The starting design is a nanobody (VHH) that sits against the helices, strands and N-terminal stretch of an ABM domain-containing protein from Sistotremastrum. The complexes are computer models and the binding outcomes are predictions drawn from them, so neither has been measured.

Target sequence: MSASPKKIGGRFTLVAKIIAKAGKEQDVAKYLNAVRLSAISDKEPNCYTYRVNQFQNTFVIFEEYENPEALKFHSQQPDFQAWSKQIPNLVEGTPEVHFFKEQTSKL

Starting nanobody: QVQLQESGGGLVQAGGSLRLSCAASGTSINDYDSGWYRQAPGKERELVAGITLIIVIKYADSVKGRFTISRDNAKNTVYLQMNSLKPEDTAVYYCAVSDFEITDDPSDAAYWGQGTQVTVSS

Modelled complex:
């Protein structure tokens, strides 16, 4: 079970898993790439990492944010909103999301 | 000021359906995690369903497969579609929002509606 961003306190990472519906993989990739390009741009200065990985119809996204407010801001961006509207049409179920505090080198 | 108004409750026979609505004002519903909780007489308030800012959906095990939470941004409204209703679903249903985290702990919610009664007769 993952922690919540508020309980982590400060910078956190997020892993999302998305299963595209059969035949929708290219559409999911297109929308996620638009979200990624917005996230790594100057529009989202407190999103530090946004990496989309794909195998067949499975997508895994690794993200890093300064704080919960940065994730809220990310969710409000036009490209994220456009993606979120398509999720029922393109994705099996809903995205699976887990939050973590990055383990330091001392561990 | 954020305000939440529930509607759609009522009396229904077991096996029936109801659709609850939670209209938000004073903010955009997209700025919050949203959820439905319920409280039966003599029981603690429990999470029924939640939908997060990043479109993760959660359900209590007792309602999974029967209830569906959704949002309509154009109407600034969160819905709970309740199918295959059982007498044990009888409760006051509350809409709630949180800045970022709807959980099974009701104290994490920031704003609450007044509640709407759902009564399921056998």
């Amino acid at each position: 079970m993952s922690a919540s961003p508020k309980k982590i306190g400060g910078r956190f990472t997020l892993v999302a898993k998305i299963i595209a519906k059969a035949g929708k993989e290219q559409d999911v990739a297109k929308y996620l790439n638009a979200v990624r390009l917005s996230a790594i741009s100057d529009k989202e200065p407190n999103c530090y990492t946004y990496r989309v990985n794909q195998f067949q119809n499975t997508f895994v996204i690794f993200e890093e944010y300064e704080n919960p407010e940065a994730l809220k801001f990310h969710s409000q961006q036009p490209d994220f909103q456009a993606w979120s509207k398509q999720i029922p049409n393109l994705v099996e179920g809903t995205p699976e999301v887990h939050f973590f505090k990055e383990q330091t080198s001392k561990l | 000021q954020v305000q939440l108004q529930e509607s759609g409750g009522g009396l229904v026979q077991a096996g029936g359906s109801l659709r609850l609505s939670c209209a938000a004002s004073g903010t955009s519903i997209n700025d919050y995690d949203s959820g439905w909780y319920r409280q039966a007489p003599g029981k603690e308030r429990e999470l029924v369903a939640g939908i997060t800012l990043i479109i993760v959906i959660k359900y209590a095990d007792s309602v999974k497969g029967r209830f569906t939470i959704s949002r309509d941004n154009a109407k600034n409204t969160v819905y709970l579609q309740m199918n295959s209703l059982k007498p044990e679903d009888t409760a006051v249903y509350y809409c709630a929002v949180s800045d970022f985290e709807i959980t099974d702990d009701p104290s994490d919610a920031a704003y609450w509606g007044q509640g709407t009664q759902v009564t399921v007769s056998s």

Numbering runs sequentially along each chain, without an antibody scheme. In CDR1, Asp31 hydrogen bonds to target Gln76 and, through its backbone, to Lys72. In CDR2, Leu53 leans on target Lys72, Ile54 nestles among Leu71, Phe80, Val97 and Phe99, Ile55 lies against Ser84 and Ile87, Val56 meets Val97, and Ile57 rests on Thr94. In CDR3, Phe100 covers target Pro5 and Leu71, while Glu101 touches and hydrogen bonds to Ser4. Each mutant is made from and compared with the baseline, meaning the best design so far.

For binding to the target, Ile55Leu + Ser98Asn is predicted to be about neutral. Leu55 still reaches target Ser84 but lets go of Ile87. Ser98 only grazes target Lys6, and Asn98 has no lasting contact. These small losses apparently cost little, and the starting design remains the baseline.

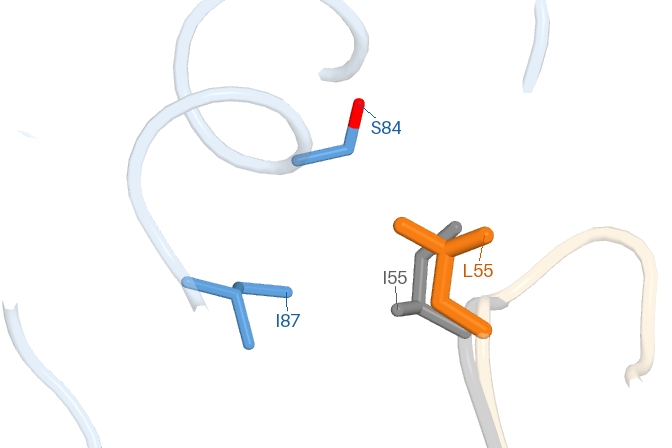
Ile55Leu beside target Ser84 and Ile87, with the old side chain in gray, the new one in orange and target residues in blue. These views use one predicted model apiece and draw its polar contacts as dashes; the discussion ignores those that don't recur across predictions.

The binder bearing Asn30Thr is expected to perform much like the baseline. This CDR1 position lies at the rim, where Asn30 brushes target Gln81 and Thr30 brushes both Gln76 and Gln81. Trading one faint polar contact for another seems to change little, and the edit is not kept.

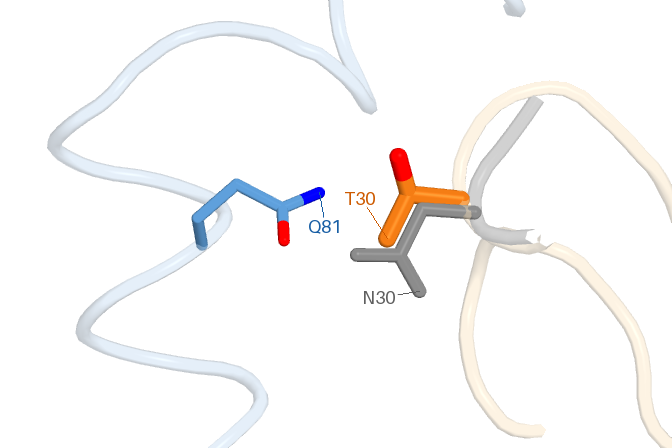
Asn30Thr beside target Gln81.

With the Ile57Asp + Asp99Phe mutant, predicted binding is weaker than the baseline's. Beforehand, Ile57 rests on target Thr94 and Asp99 just reaches Lys72. The mutant cannot be placed reliably on the target, so there are no new contacts to interpret. Putting a charge at a nonpolar contact and removing an acid near a lysine are both plausible costs. Neither edit stays.

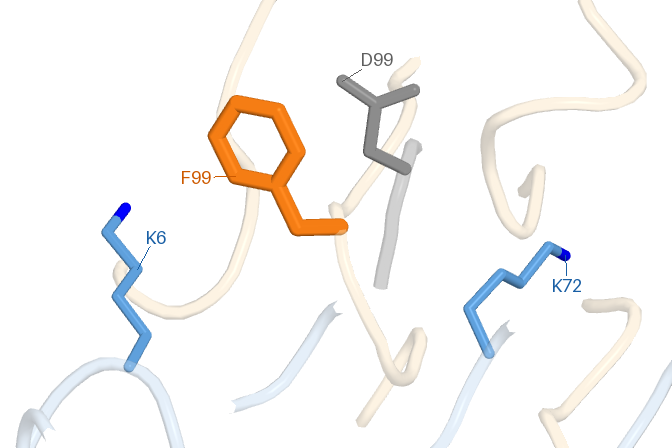
The binder's Asp99Phe edit near target Lys6 and Lys72.

For binding, Asp31Glu + Ile54Leu is predicted to be highly beneficial. Glu31 keeps the backbone hydrogen bond to target Lys72 but loses the bond to Gln76. Leu54 stays with target Leu71, Phe80 and Val97 while leaving Phe99. The gains appear further along CDR2: the backbones of Ile55 and Ile57 now hydrogen bond to target Thr94, although Ile57 no longer rests against it, and Val56 reaches Pro95. Leucine's different branching may let the loop settle better, but neither edit is tested alone. Both enter the baseline.

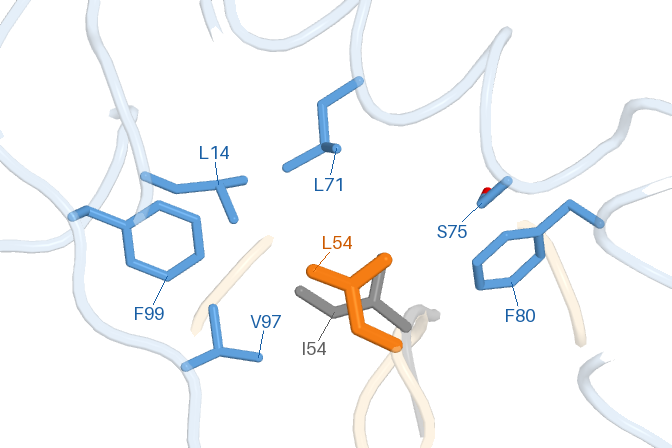
Ile54Leu among target Leu14, Leu71, Ser75, Phe80, Val97 and Phe99.

The binder bearing Ile55Met is predicted to outperform the baseline. Met55 has the same partners as isoleucine, lying against target Ser84 and Ile87 with a backbone hydrogen bond to Thr94, so the contacts alone don't explain the gain. A longer, unbranched side chain may simply fit this helical surface more comfortably. Met55 is carried forward.

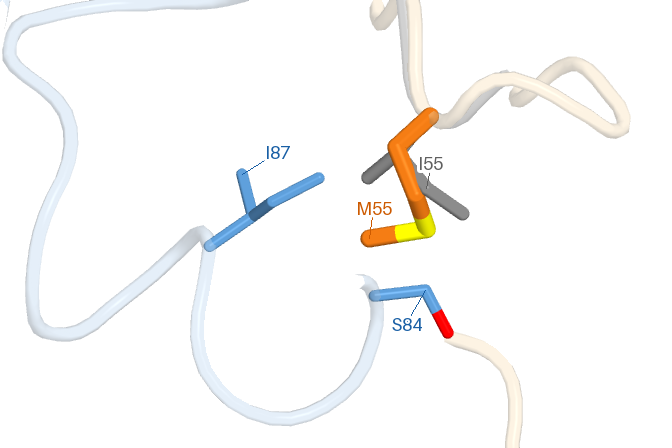
Ile55Met beside target Ser84 and Ile87.

The Glu31Leu + Phe100His mutant has weaker computed binding than the baseline. Leu31 retains the backbone bond to target Lys72 and lies against Lys72 and Gln76. In the current baseline, Phe100 is surrounded by target Pro5, Pro68, Leu71 and Lys72, with its backbone bonded to Ser4. His100 contacts only Lys6, and the binder's Asp99 loses its salt bridge to that lysine. The smaller, more polar ring probably suits this largely nonpolar patch poorly, though Leu31 may share the blame. The baseline stands.

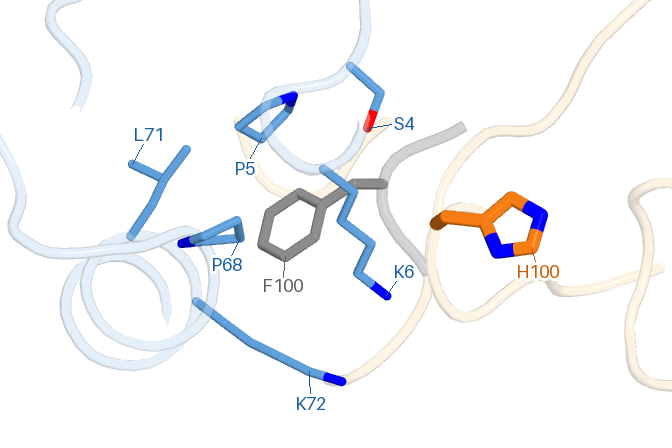
Phe100His with target Ser4, Pro5, Lys6, Pro68, Leu71 and Lys72.

For binding to the target, Asn30Asp + Ile57Met is modelled as beneficial. Asn30 by now touches and hydrogen bonds to target Gln76. Asp30 bonds to it through the backbone instead, and neighbouring Glu31 gains its own bond to Gln76. Met57 keeps the backbone bond to target Thr94 and also settles against that residue, while Glu101 slips away from Ser4. Both CDR1 and CDR2 could be contributing, and the pair joins the baseline.

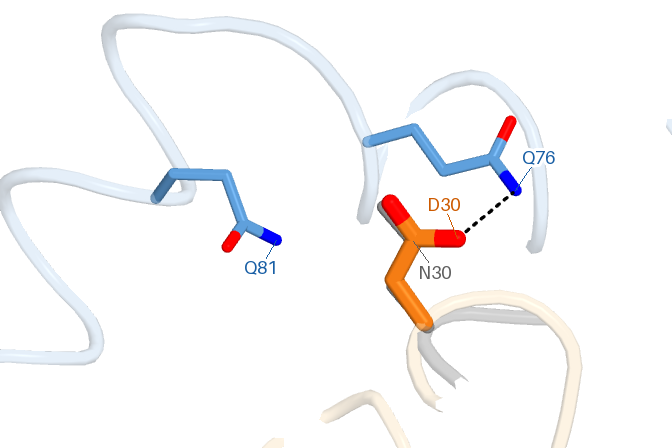
Asn30Asp near target Gln76 and Gln81.

The binder bearing Glu31Lys + Phe100Leu is predicted to fall far below the baseline. Lys31 only skims target Lys72 and Gln76, where glutamate hydrogen bonds to both, and Asp30 loses its bond to Gln76 too. Leu100 keeps target Lys6 but gives up Pro5, Pro68, Leu71, Lys72 and the backbone bond to Ser4. Loosening CDR1 and CDR3 together probably accounts for the size of the drop, and both edits are discarded.

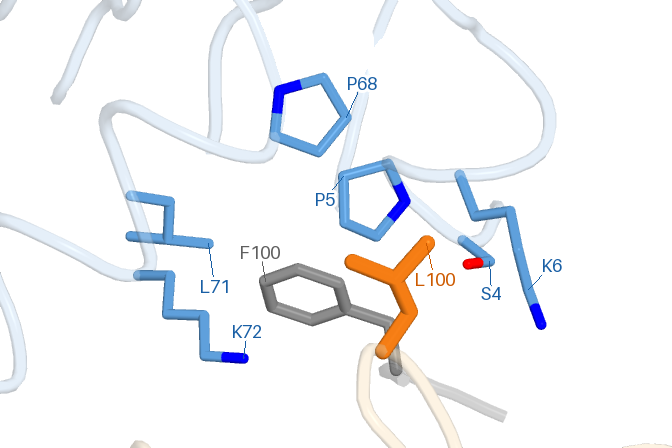
Phe100Leu with target Ser4, Pro5, Lys6, Pro68, Leu71 and Lys72.

For the Tyr32Asp + Phe100Leu mutant, expected binding is far weaker than the baseline's. Neither tyrosine nor aspartate at CDR1 position 32 holds a stable contact with the target. Leu100 loses phenylalanine's broad footprint and merely grazes target Ser4 and Lys6. The backbone bonds from Asp30 to target Gln76 and from Glu31 to Lys72 also disappear. Tyr32 might support its loop from within, but that effect can't be separated from the loss of Phe100. Neither edit is kept.

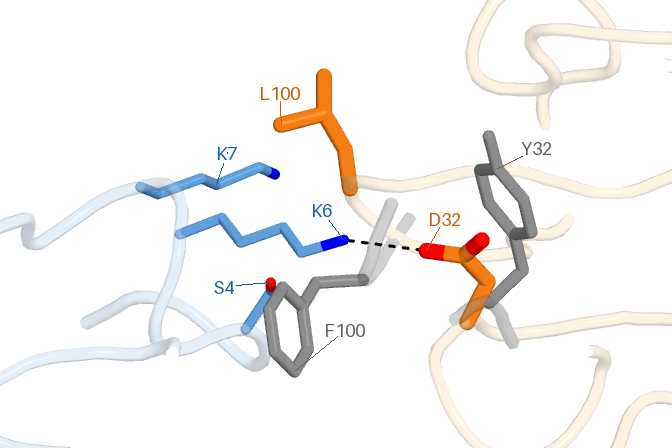
Phe100Leu and Tyr32Asp, with the old binder laid onto the new pose and target Ser4, Lys6 and Lys7 drawn.

For binding, Leu54Tyr + Glu101Phe is predicted to be severely detrimental. In the baseline, Leu54 is tucked against target Leu71, Phe80 and Val97, while Glu101 has only glancing contact with Ser4, Lys6 and Lys7. The mutant yields no trustworthy bound arrangement. A reasonable guess is that tyrosine is too bulky and polar for leucine's site, but Phe101 could also be responsible. The baseline is unchanged.

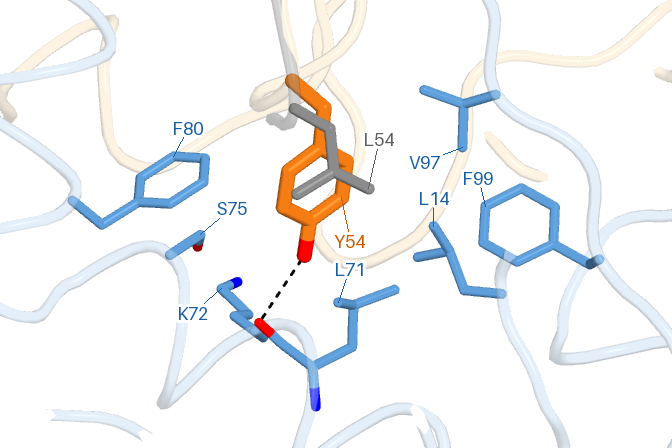
Leu54Tyr among target residues including Leu71, Phe80, Val97 and Phe99.

The binder bearing Glu31Lys + Ala110Lys is expected to underperform the baseline. Lys31 holds the backbone bond to target Lys72 but not the bond to Gln76, and CDR3 position 110 has no settled target contact before or after. Glu101 gains contact with target Ser4, but Asp30 loses its bond to Gln76, Val56 leaves Pro95, and Asp99 loses its salt bridge to Lys6. Added positive charge may be unwelcome near the target's lysines. Both edits are dropped.

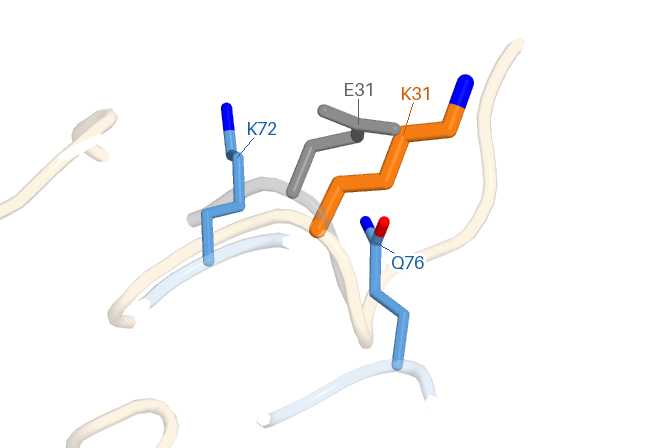
Glu31Lys beside target Lys72 and Gln76.

The Val56Ser + Glu101Gln mutant shows far weaker modelled binding than the baseline. Ser56 trades valine's nonpolar contact with target Pro95 and Val97 for a hydrogen bond to the Pro95 backbone, and Gln101 sits more firmly against Ser4 than glutamate does. Meanwhile Asp30 and Glu31 lose their bonds to target Gln76, and Asp99 its salt bridge to Lys6. The new hydrogen bond seems a poor exchange for hydrophobic cover, although removing a negative charge may matter too. Neither edit is retained.

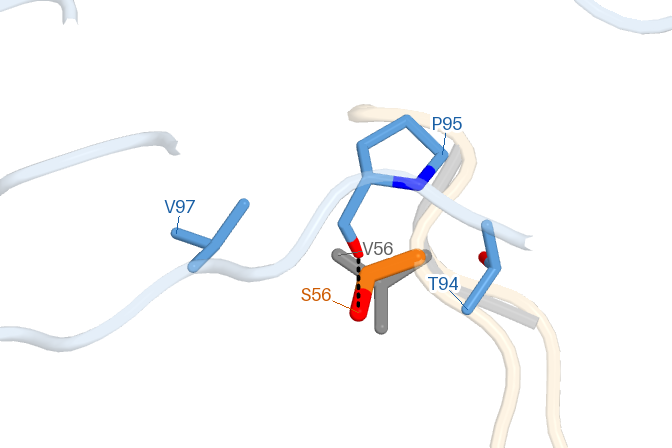
Val56Ser beside target Thr94, Pro95 and Val97.

For binding to the target, Asp30His + Met55Leu is computed to be strongly detrimental. His30 gives up the backbone bond to target Gln76 and only brushes Gln81. Leu55 keeps target Ser84 and Ile87 and makes a backbone bond to Thr94 that Met55 lacks in this baseline. Glu101 gains target Ser4, but the links from Glu31 to Gln76, Leu53 to Lys72 and Asp99 to Lys6 are lost. The local damage points more toward His30, without proving it, and the baseline holds.

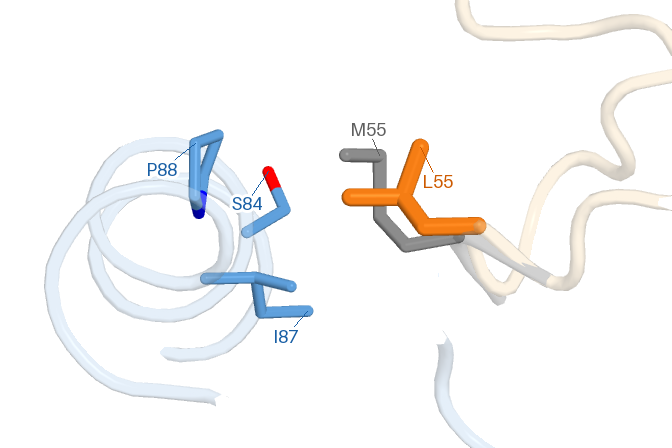
Met55Leu near target Ser84, Ile87 and Pro88.

The binder bearing Glu31Lys alone is predicted to underperform the baseline. Lys31 keeps the backbone bond to target Lys72 and lies against Gln76, but neither it nor Asp30 hydrogen bonds to that glutamine any longer. Glu101 picks up target Ser4. This isolates a cost at position 31, probably because the lysine side chain cannot accept a hydrogen bond and brings like charge near target Lys72. Glu31 stays.

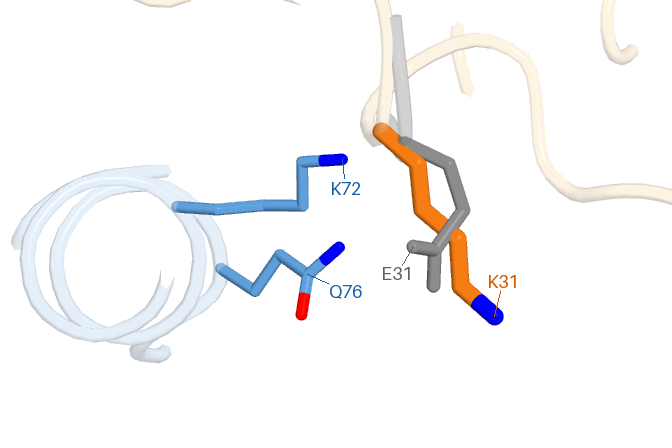
Glu31Lys with target Lys72 and Gln76.

With Met57Ile + Phe100Leu, predicted binding is far weaker than the baseline's. Ile57 preserves the backbone bond to target Thr94 but loses methionine's snug contact there. Of phenylalanine's partners, Leu100 retains only target Pro68. Leu53 also comes off target Lys72, and new contacts from Asp99 to Lys6 and Glu101 to Ser4 don't compensate. Since earlier baselines carry Ile57, the missing aromatic ring is the likelier main cause. Both edits are set aside.

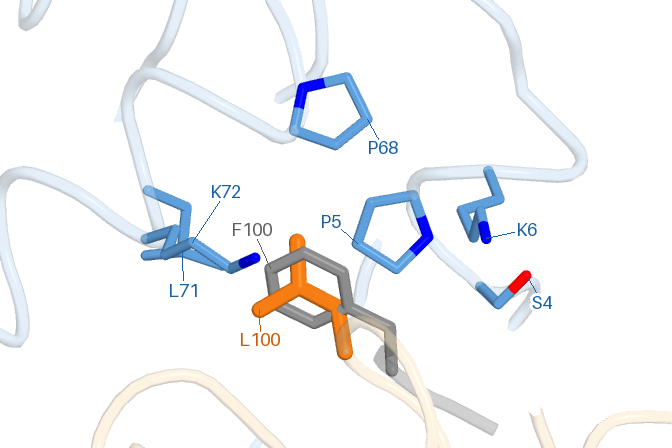
Phe100Leu shown with target Ser4, Pro5, Lys6, Pro68, Leu71 and Lys72.

For binding, Ser34Met is predicted to be detrimental. Neither residue at this CDR1 position makes a persistent target contact, so direct contacts don't explain the result. Glu31 loses its hydrogen bond to target Gln76 while Glu101 gains contact with Ser4, which suggests that the larger side chain shifts the loops from within. Ser34 is kept.

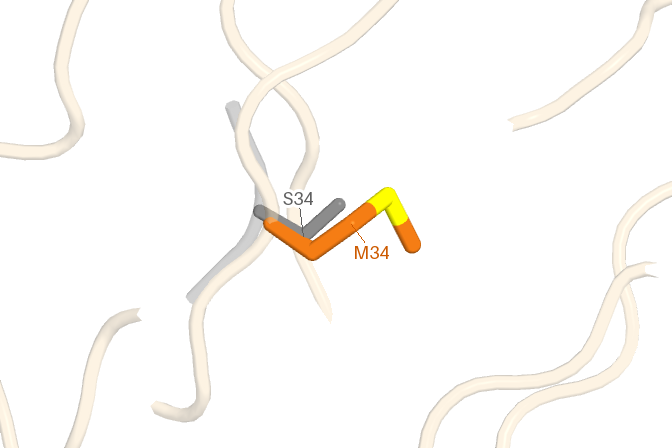
Ser34Met, with no target residue close enough to be drawn.

The best design overall carries Asn30Asp + Asp31Glu + Ile54Leu + Ile55Met + Ile57Met. Its predicted binding is far better than the starting design's, and its interface is modelled with confidence.

Final nanobody: QVQLQESGGGLVQAGGSLRLSCAASGTSIDEYDSGWYRQAPGKERELVAGITLLMVMKYADSVKGRFTISRDNAKNTVYLQMNSLKPEDTAVYYCAVSDFEITDDPSDAAYWGQGTQVTVSS

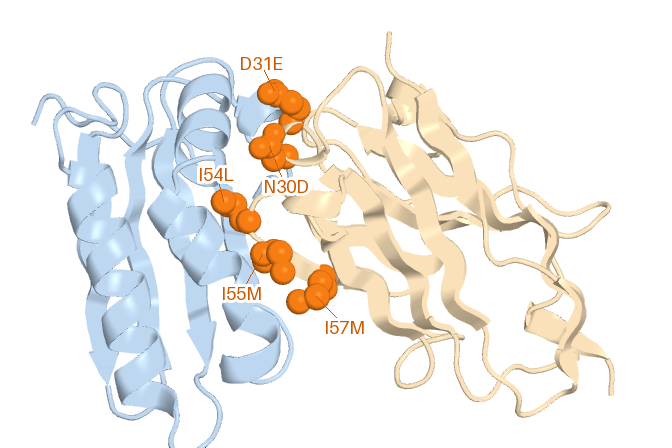
The whole final complex, with the target in pale blue, the binder in pale orange and side chains that differ from the start as orange spheres.

Against this target, the predictions favor a hydrophobic CDR2, an aromatic anchor in CDR3 and acidic residues near the target's lysines and Gln76. In CDR2, that means Leu53 against target Lys72, Leu54 among Leu71, Phe80 and Val97, and Val56 over Pro95 and Val97. Flexible methionines suit position 55, beside target Ser84 and Ile87, and position 57, which also bonds through its backbone to Thr94.

In CDR3, Phe100 spans target Pro5, Lys6, Pro68, Leu71 and Lys72, with a backbone bond to Ser4, and Asp99 forms salt bridges to Lys6 and Lys72. In CDR1, Asp30 and Glu31 hydrogen bond to target Gln76, with Glu31 also holding Lys72. Framework Asn73 adds a hydrogen bond to target Gln81.

The predictions most directly disfavor lysine at binder position 31 and methionine at 34, each tested alone. Evidence from paired edits also argues against replacing Phe100 with leucine or histidine and, more tentatively, against histidine at 30, tyrosine at 54, serine at 56, aspartate at 57 or losing the acid at 99.